Point mutations in a minibinder against a Campylobacter sputorum restriction endonuclease

The target was a restriction endonuclease from Campylobacter sputorum, or possibly one domain of it.

Target sequence: MGFLKDFLKFIFVDEKKEAQREIGRKFVGDKYELQIGAYYKKQGYKIFYNGLNKGKKDGGIDLICYKGKEALLIQCKNWRKQVNQDNIRKFIGDCYIHIRKNERYLKNKNIRKIFVSSNGNLSIATRLFLRDNKNEVEFKHIEYK

Starting binder sequence: SMSEKEAKQYMAIAEDMIELLDKITPTDEVKLLKKEAREIYKMAKNGEDLNSVQMKAFMVANGVEEAIEEDKKAKA

Computed backbone of the complex, before any changes:
């Protein structure tokens, strides 16, 4: 089954090899997305870098990760400012739109929606929102390296 | 939209998916995956949006790998 591994290398960015090839054209400004992809790849997930082909700046799902019955829908933000409640609400909405469009592929998956941020500081209001909605979204702080 | 080189690459990927699926028991899921691989072929041949083709290929490839693994377990 070497074909599928070669195919996966063609579609899925290898953190070291494809990032070096893509830095000059597509990925120079998205090093944080590559870092987060590597984080999940080390845990055994197959990573689709959805952000590679986005020209939009309004956000959405940056990574889609599969491992067995798990599917992760991930947004990555490397902001100086704090992530706020509106950012997280938009992400949840974007995830539901994606799930609805791709129900055939996701119906047997345990879906997790993860907002990953290099800035781990959150207002009290945002922390309460996340607590009250822990079944809808997860927030994860991962330092930018 | 896709370049001609990219279209040829995804058409070949779709053909390889079908070839792999032809080697395992044709369950309902395997038949559906083959239909979706043929759709990837068509989308690529028609020069449709690269990101759309890539995302569909990613999702279908995951299904193909799962189907092959399930076929191996059923025959062990």
């Amino acid at each position: 089954m070497g074909f599928l591994k070669d195919f996966l290398k063609f579609i899925f960015v290898d953190e070291k090899k494809e990032a070096q090839r893509e830095i000059g054209r597509k990925f120079v400004g998205d090093k944080y997305e590559l870092q987060i992809g590597a984080y999940y790849k080390k845990q055994g997930y197959k990573i689709f870098y959805n952000g590679l082909n986005k020209g939009k700046k309004d956000g959405g799902i940056d990574l889609i990760c599969y491992k067995g019955k798990e599917a992760l829908l991930i947004q990555c933000k490397n902001w100086r400012k704090q992530v706020n409640q509106d950012n997280i609400r938009k992400f949840i909405g974007d995830c539901y739109i994606h799930i609805r469009k791709n129900e055939r592929y996701l119906k047997n998956k345990n879906i997790r929606k993860i907002f990953v941020s290099s800035n781990g500081n959150l207002s009290i209001a945002t922390r309460l929102f996340l607590r009250d909605n822990k079944n809808e979204v997860e927030f994860k702080h991962i330092e930018y390296k | 939209s896709m370049s001609e080189k990219e279209a040829k690459q995804y058409m070949a990927i779709a053909e390889d998916m079908i070839e792999l699926l032809d080697k395992i028991t044709p369950t309902d899921e395997v038949k559906l995956l083959k239909k979706e691989a043929r759709e990837i072929y068509k989308m690529a041949k028609n020069g449709e949006d690269l990101n759309s083709v890539q995302m569909k290929a990613f999702m279908v490839a995951n299904g193909v790998e799962e189907a092959i693994e399930e076929d191996k377990k059923a025959k062990a």

All target–binder structures were computed models, and the binding outcomes drawn from them were predictions rather than measurements.

Variant 1. M55I replaced a methionine in binder helix 3 that lay against target F48. The variant showed reduced predicted binding and was dropped. No reliable pose emerged, leaving its contacts unknown, but the shorter, β-branched isoleucine may have fitted against F48 less readily than flexible methionine.

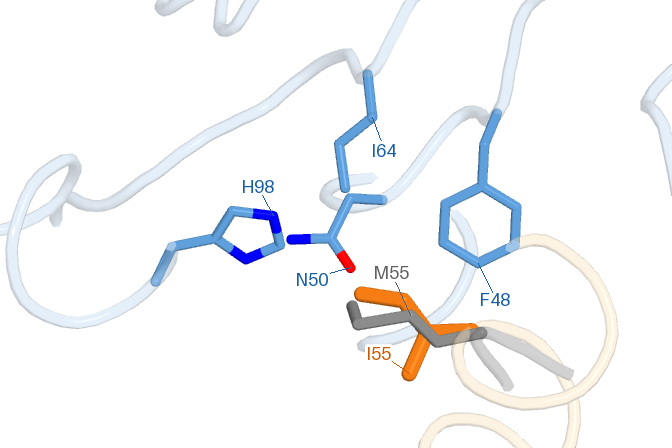
M55I near target F48, N50, I64 and H98, with the old side chain in gray, the new one in orange and target residues in blue. Dashes in these pictures mark polar contacts in a single prediction; the text goes by what most predictions agree on, which may be fewer bonds.

Variant 2. F58W enlarged a helix 3 ring that touched target F12, K46, I47, F48 and Y66. With this mutation, the predicted affinity stayed about where it was, and phenylalanine was retained. Tryptophan exchanged F12 for I11 and I64, while binder Y10 lost target I11. This largely hydrophobic patch apparently accepted a bigger ring without benefiting from it.

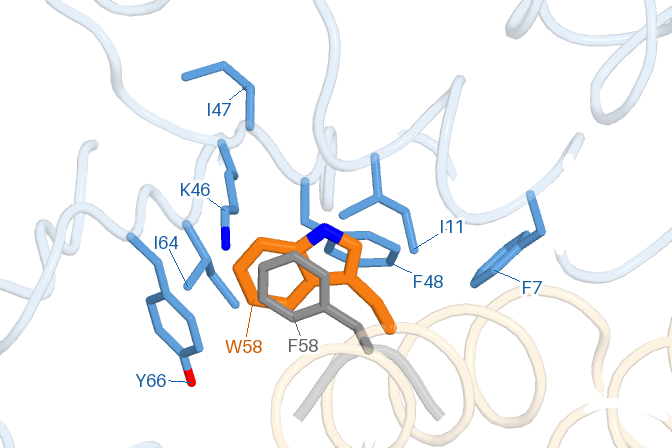
F58W with target I11, K46, I47, F48, I64 and Y66.

Variant 3. F58R put a positive charge in place of the same ring, beside target F48 and Y66. Predicted affinity was severely compromised, and the binder could not be placed with confidence. Arginine was probably ill suited to a nonpolar patch bordered by the positive target K46.

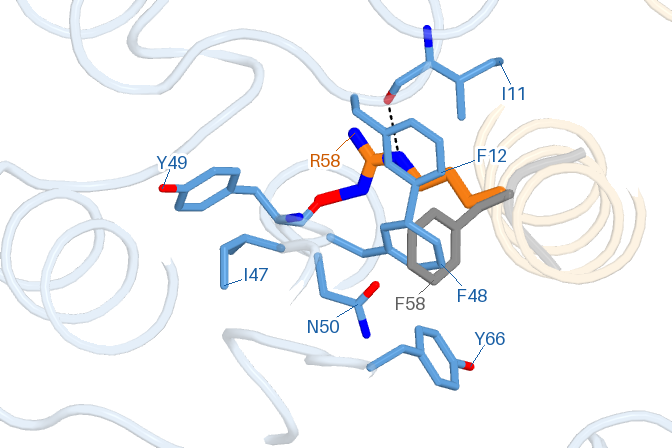
F58R with target I11, F12, I47, F48 and Y66.

Variant 4. L20F altered a helix 1 leucine that rested on target F3. According to the prediction, the variant bound much like the best design so far, and it was not kept. The new ring met target L4 instead, and binder Y10 lost target I11, suggesting a roughly even trade of hydrophobic contacts.

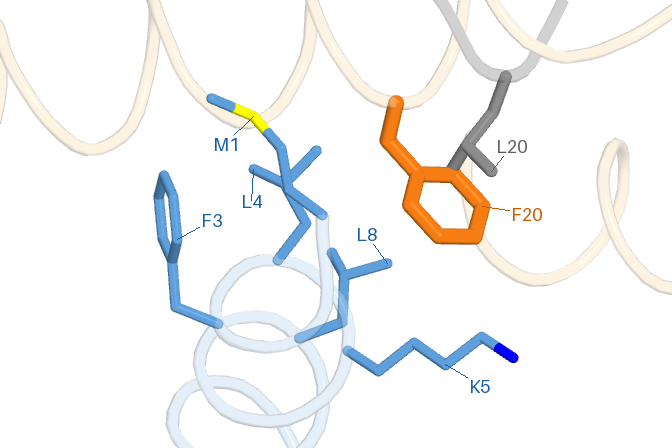
L20F with target M1, F3 and L4.

Variant 5. E66Q neutralized a helix 3 glutamate that formed a salt bridge with target K109. The variant showed greatly reduced predicted binding and gave no dependable pose. Because glutamine is close to glutamate in size, the missing charge was the likeliest cause.

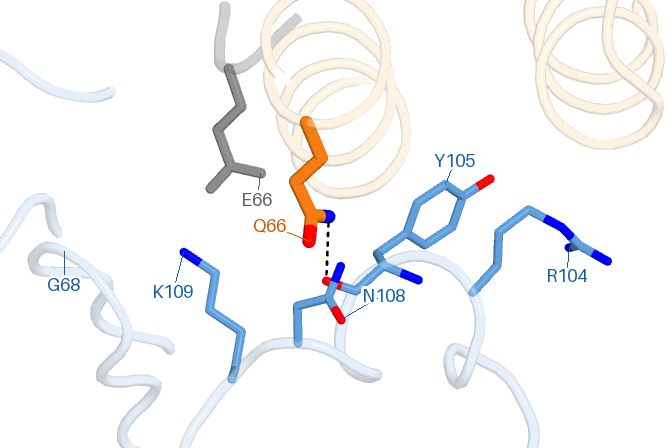
E66Q with target G68, Y105 and K109.

Variant 6. A61G removed a helix 3 methyl group that contacted target F7. The predicted affinity rose, and A61G was carried forward in the best design so far. Glycine only grazed F7, so the contacts did not explain the gain. Although glycine usually destabilizes helices, the extra room may have let the two surfaces settle together better.

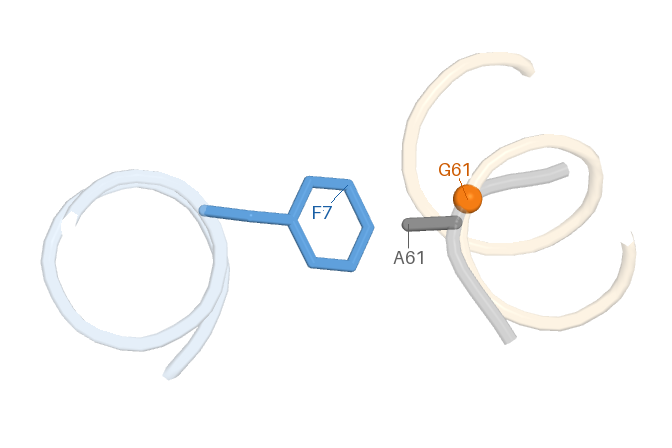
A61G with target F7.

Variant 7. M59Y changed a helix 3 methionine that, in the A61G design, touched target N102 and Y105. Predicted affinity improved, and the double mutant became the best design so far. Tyrosine kept both contacts, added target I64, Y66, H98 and L106, and hydrogen-bonded to H98, although binder N51 lost a hydrogen bond to target N53. The ring probably filled this site more completely, with its hydroxyl offering a polar anchor.

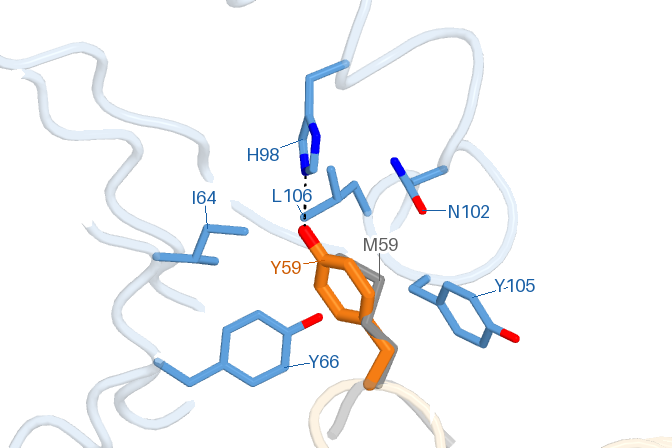
M59Y with target I64, Y66, H98, N102, Y105 and L106.

Variant 8. L32F replaced a helix 2 leucine lying against target R104. The variant was predicted to bind about as well as the best design so far and was set aside. Phenylalanine reached both R104 and Y105, and binder F58 gained target I47, but binder E36 lost its salt bridge to R104. These changes may have offset one another.

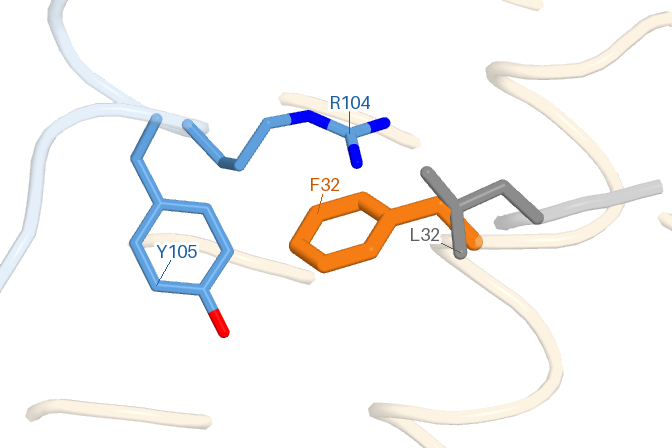
L32F with target R104 and Y105.

Variant 9. F58E introduced a negative charge where the helix 3 ring now touched target I11, K46, F48, I64 and Y66. The variant showed sharply reduced binding in the model. Glutamate kept only I11 and F48, the binder shifted, and binder Y10, N51 and M55 lost contacts with target F10, N50 and F48, respectively. Lost aromatic packing and the cost of burying a carboxylate were likely responsible.

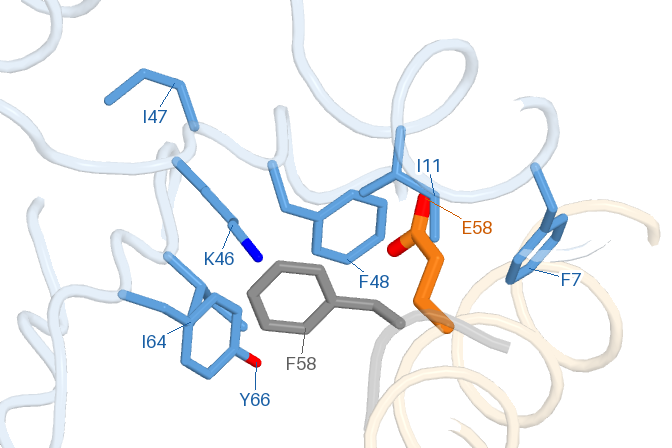
F58E with target I11, K46, F48, I64 and Y66.

Variant 10. Y59I exchanged the helix 3 tyrosine, which spanned target I64, Y66, H98, N102, Y105 and L106, for an aliphatic residue. With this mutation, the computed affinity fell steeply. Isoleucine reached only Y66 and Y105, the hydrogen bond to H98 disappeared, and the binder moved. Hydrophobicity alone seemed insufficient without the reach or hydroxyl of tyrosine.

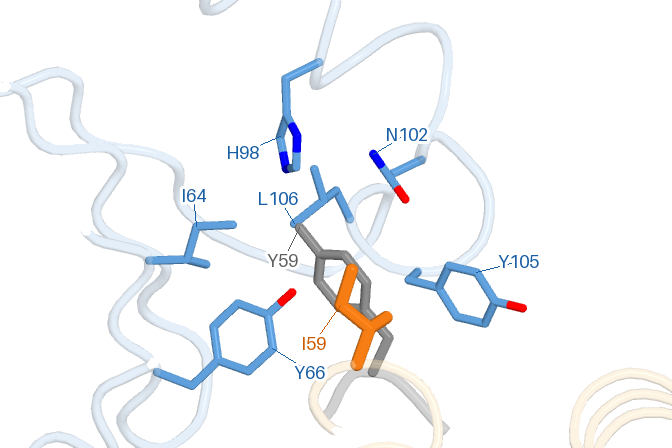
Y59I with target Y66, H98, N102 and Y105.

Variant 11. L33R placed a positive charge at a helix 2 position that only brushed target R104. Predicted affinity was heavily compromised. Arginine made marginal contact with target Y105, and binder K56 gained a hydrogen bond to that residue, but binder E36 lost its own and binder E29 lost its salt bridge to R104. Leucine may have mattered chiefly by holding helix 2 in position.

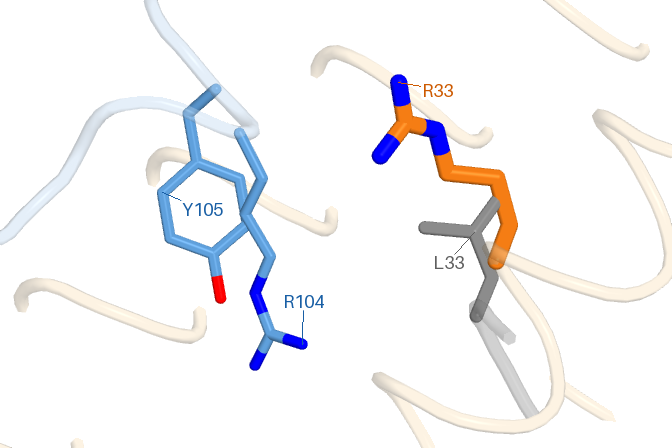
L33R with target R104 and Y105.

Variant 12. L33I swapped the same leucine, at the edge of target R104, for its β-branched isomer. According to the prediction, the variant bound worse than the best design so far. Isoleucine made no consistent target contact, and the salt bridge from binder E29 to R104 was again lost. The milder penalty than with arginine suggested that both nonpolar character and shape counted here.

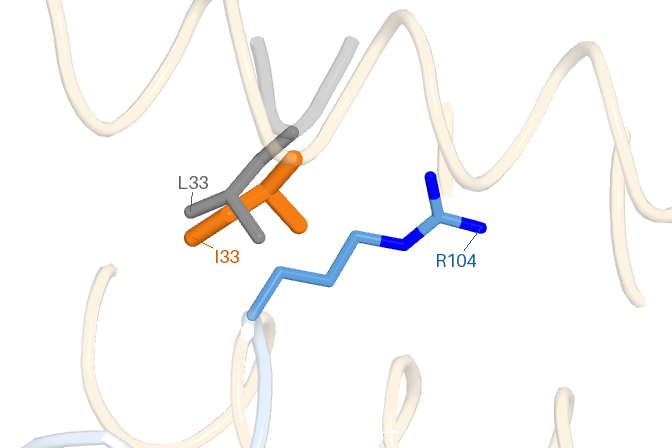
L33I with target R104.

Variant 13. E66F substituted an aromatic ring for the helix 3 glutamate paired with target K109. The variant showed reduced predicted binding. Phenylalanine found no stable partner, and the pose changed. New contacts from binder I13 to target I11 and from binder K56 to target Y105 apparently did not make up for the salt bridge.

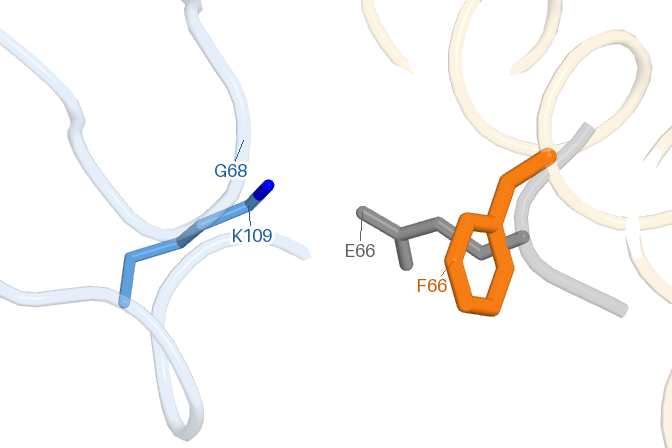
E66F with target G68 and K109.

Variant 14. E66I replaced that same partner of target K109 with a branched nonpolar residue. The modeled affinity dropped markedly. Isoleucine scarcely reached K109, and binder Y10 and E65 lost target F10 and L4, respectively. All three uncharged replacements pointed to a need for the negative charge, though the contacts did not clearly explain why phenylalanine cost less.

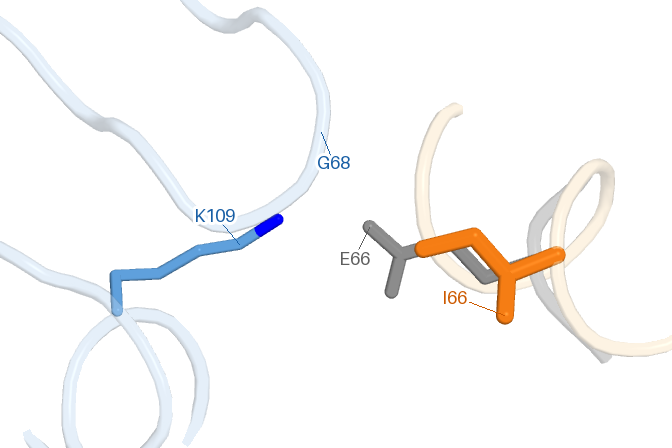
E66I with target G68 and K109.

Variant 15. F58I put a smaller hydrophobic residue in place of the helix 3 ring among target I11, K46, F48, I64 and Y66. Predicted affinity was severely compromised. Isoleucine touched only target F12 and F48, and the binder was displaced, its Y10 and I13 leaving target F10. Since only tryptophan had matched phenylalanine, the site appeared to need a broad aromatic surface.

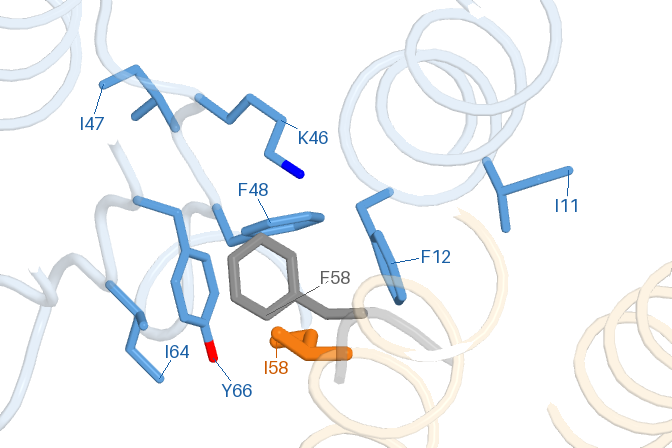
F58I with target I11, F12, F48, I64 and Y66.

Variant 16. L50K changed a helix 3 leucine that had no persistent contact with the target. The variant was predicted to bind much like the best design so far and was not adopted. Lysine also stayed clear of the target, which probably explained the tolerance.

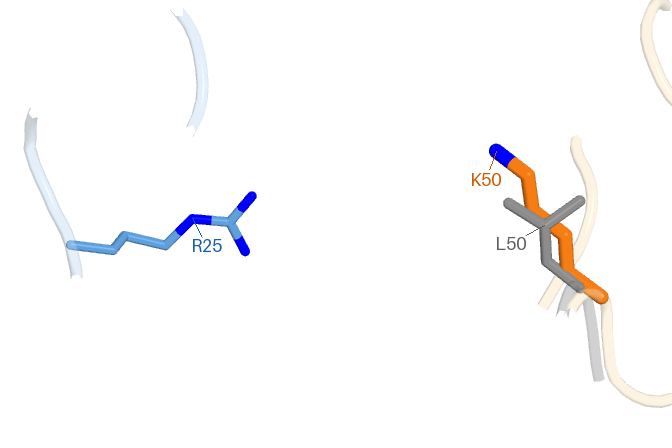
L50K with target R25.

Variant 17. Q9N shortened a helix 1 glutamine that lay against target F10. The variant showed essentially unchanged predicted binding and was not kept. Asparagine lost that contact, and in a shifted pose binder Y10 and I13 also left F10, while binder M17 left target F7. Binder I13 and L20 picked up target I11 and L4, respectively, perhaps in compensation.

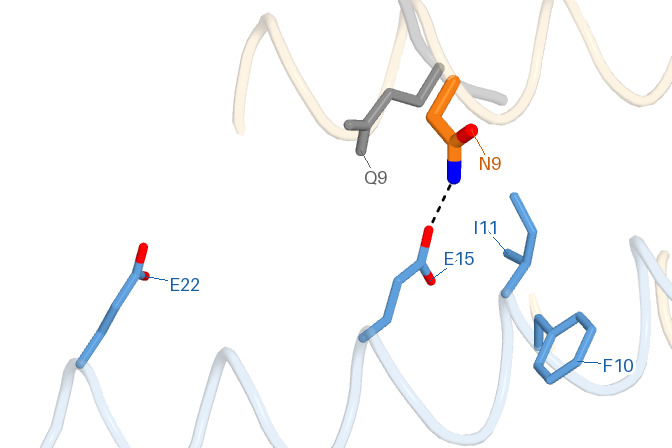
Q9N with target F10, I11 and E15.

Variant 18. E6L replaced a glutamate in binder helix 1 that had no regular target partner. The predicted affinity remained about the same, and the mutation was left out. Leucine likewise found no partner. The binder shifted, its Q9, Y10 and I13 leaving target F10, while Y10 hydrogen-bonded to target E15 and binder I13 and L20 met target I11 and L4. Helix 1 seemed to have more than one comparable arrangement.

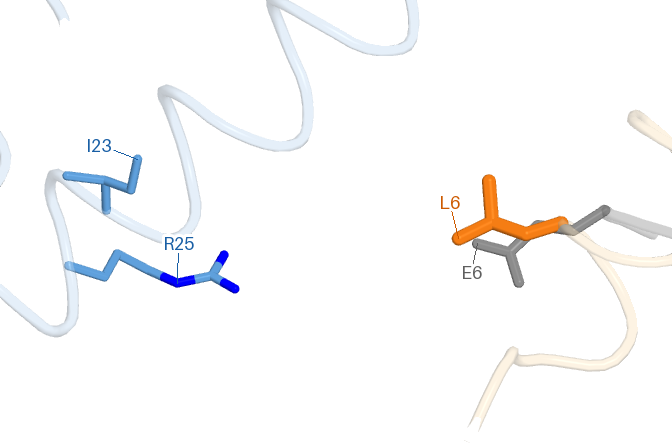
E6L with target I23 and R25.

The best design overall was variant 7, carrying A61G and M59Y. It was predicted to bind far better than the starting design, and its interface was modeled with confidence.

Final binder sequence: SMSEKEAKQYMAIAEDMIELLDKITPTDEVKLLKKEAREIYKMAKNGEDLNSVQMKAFYVGNGVEEAIEEDKKAKA

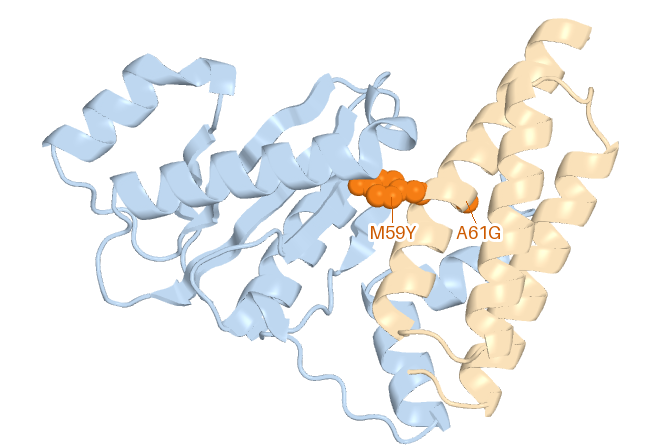
The final complex, with the target in pale blue, the binder in pale orange and side chains that differ from the start as orange spheres.

The predictions favored a binder anchored by two aromatic residues in helix 3: phenylalanine or tryptophan at 58, against target I11, F48, I64 and Y66, and tyrosine at 59, packed among target Y66, N102 and Y105 and hydrogen-bonded to H98. In the same helix, they preferred methionine to isoleucine at 55, glycine to alanine at 61, and glutamate at 66 to pair with target K109. In helix 2 they favored leucine at 33, probably to support binder E29 and E36 against target R104 and Y105. Binder positions 6, 9, 20, 32 and 50 each tolerated the one mutation tried, without gain. The changes to avoid, by these predictions, were charged or smaller aliphatic residues at 58, isoleucine at 55 or 59, arginine or isoleucine at 33, and loss of the negative charge at 66.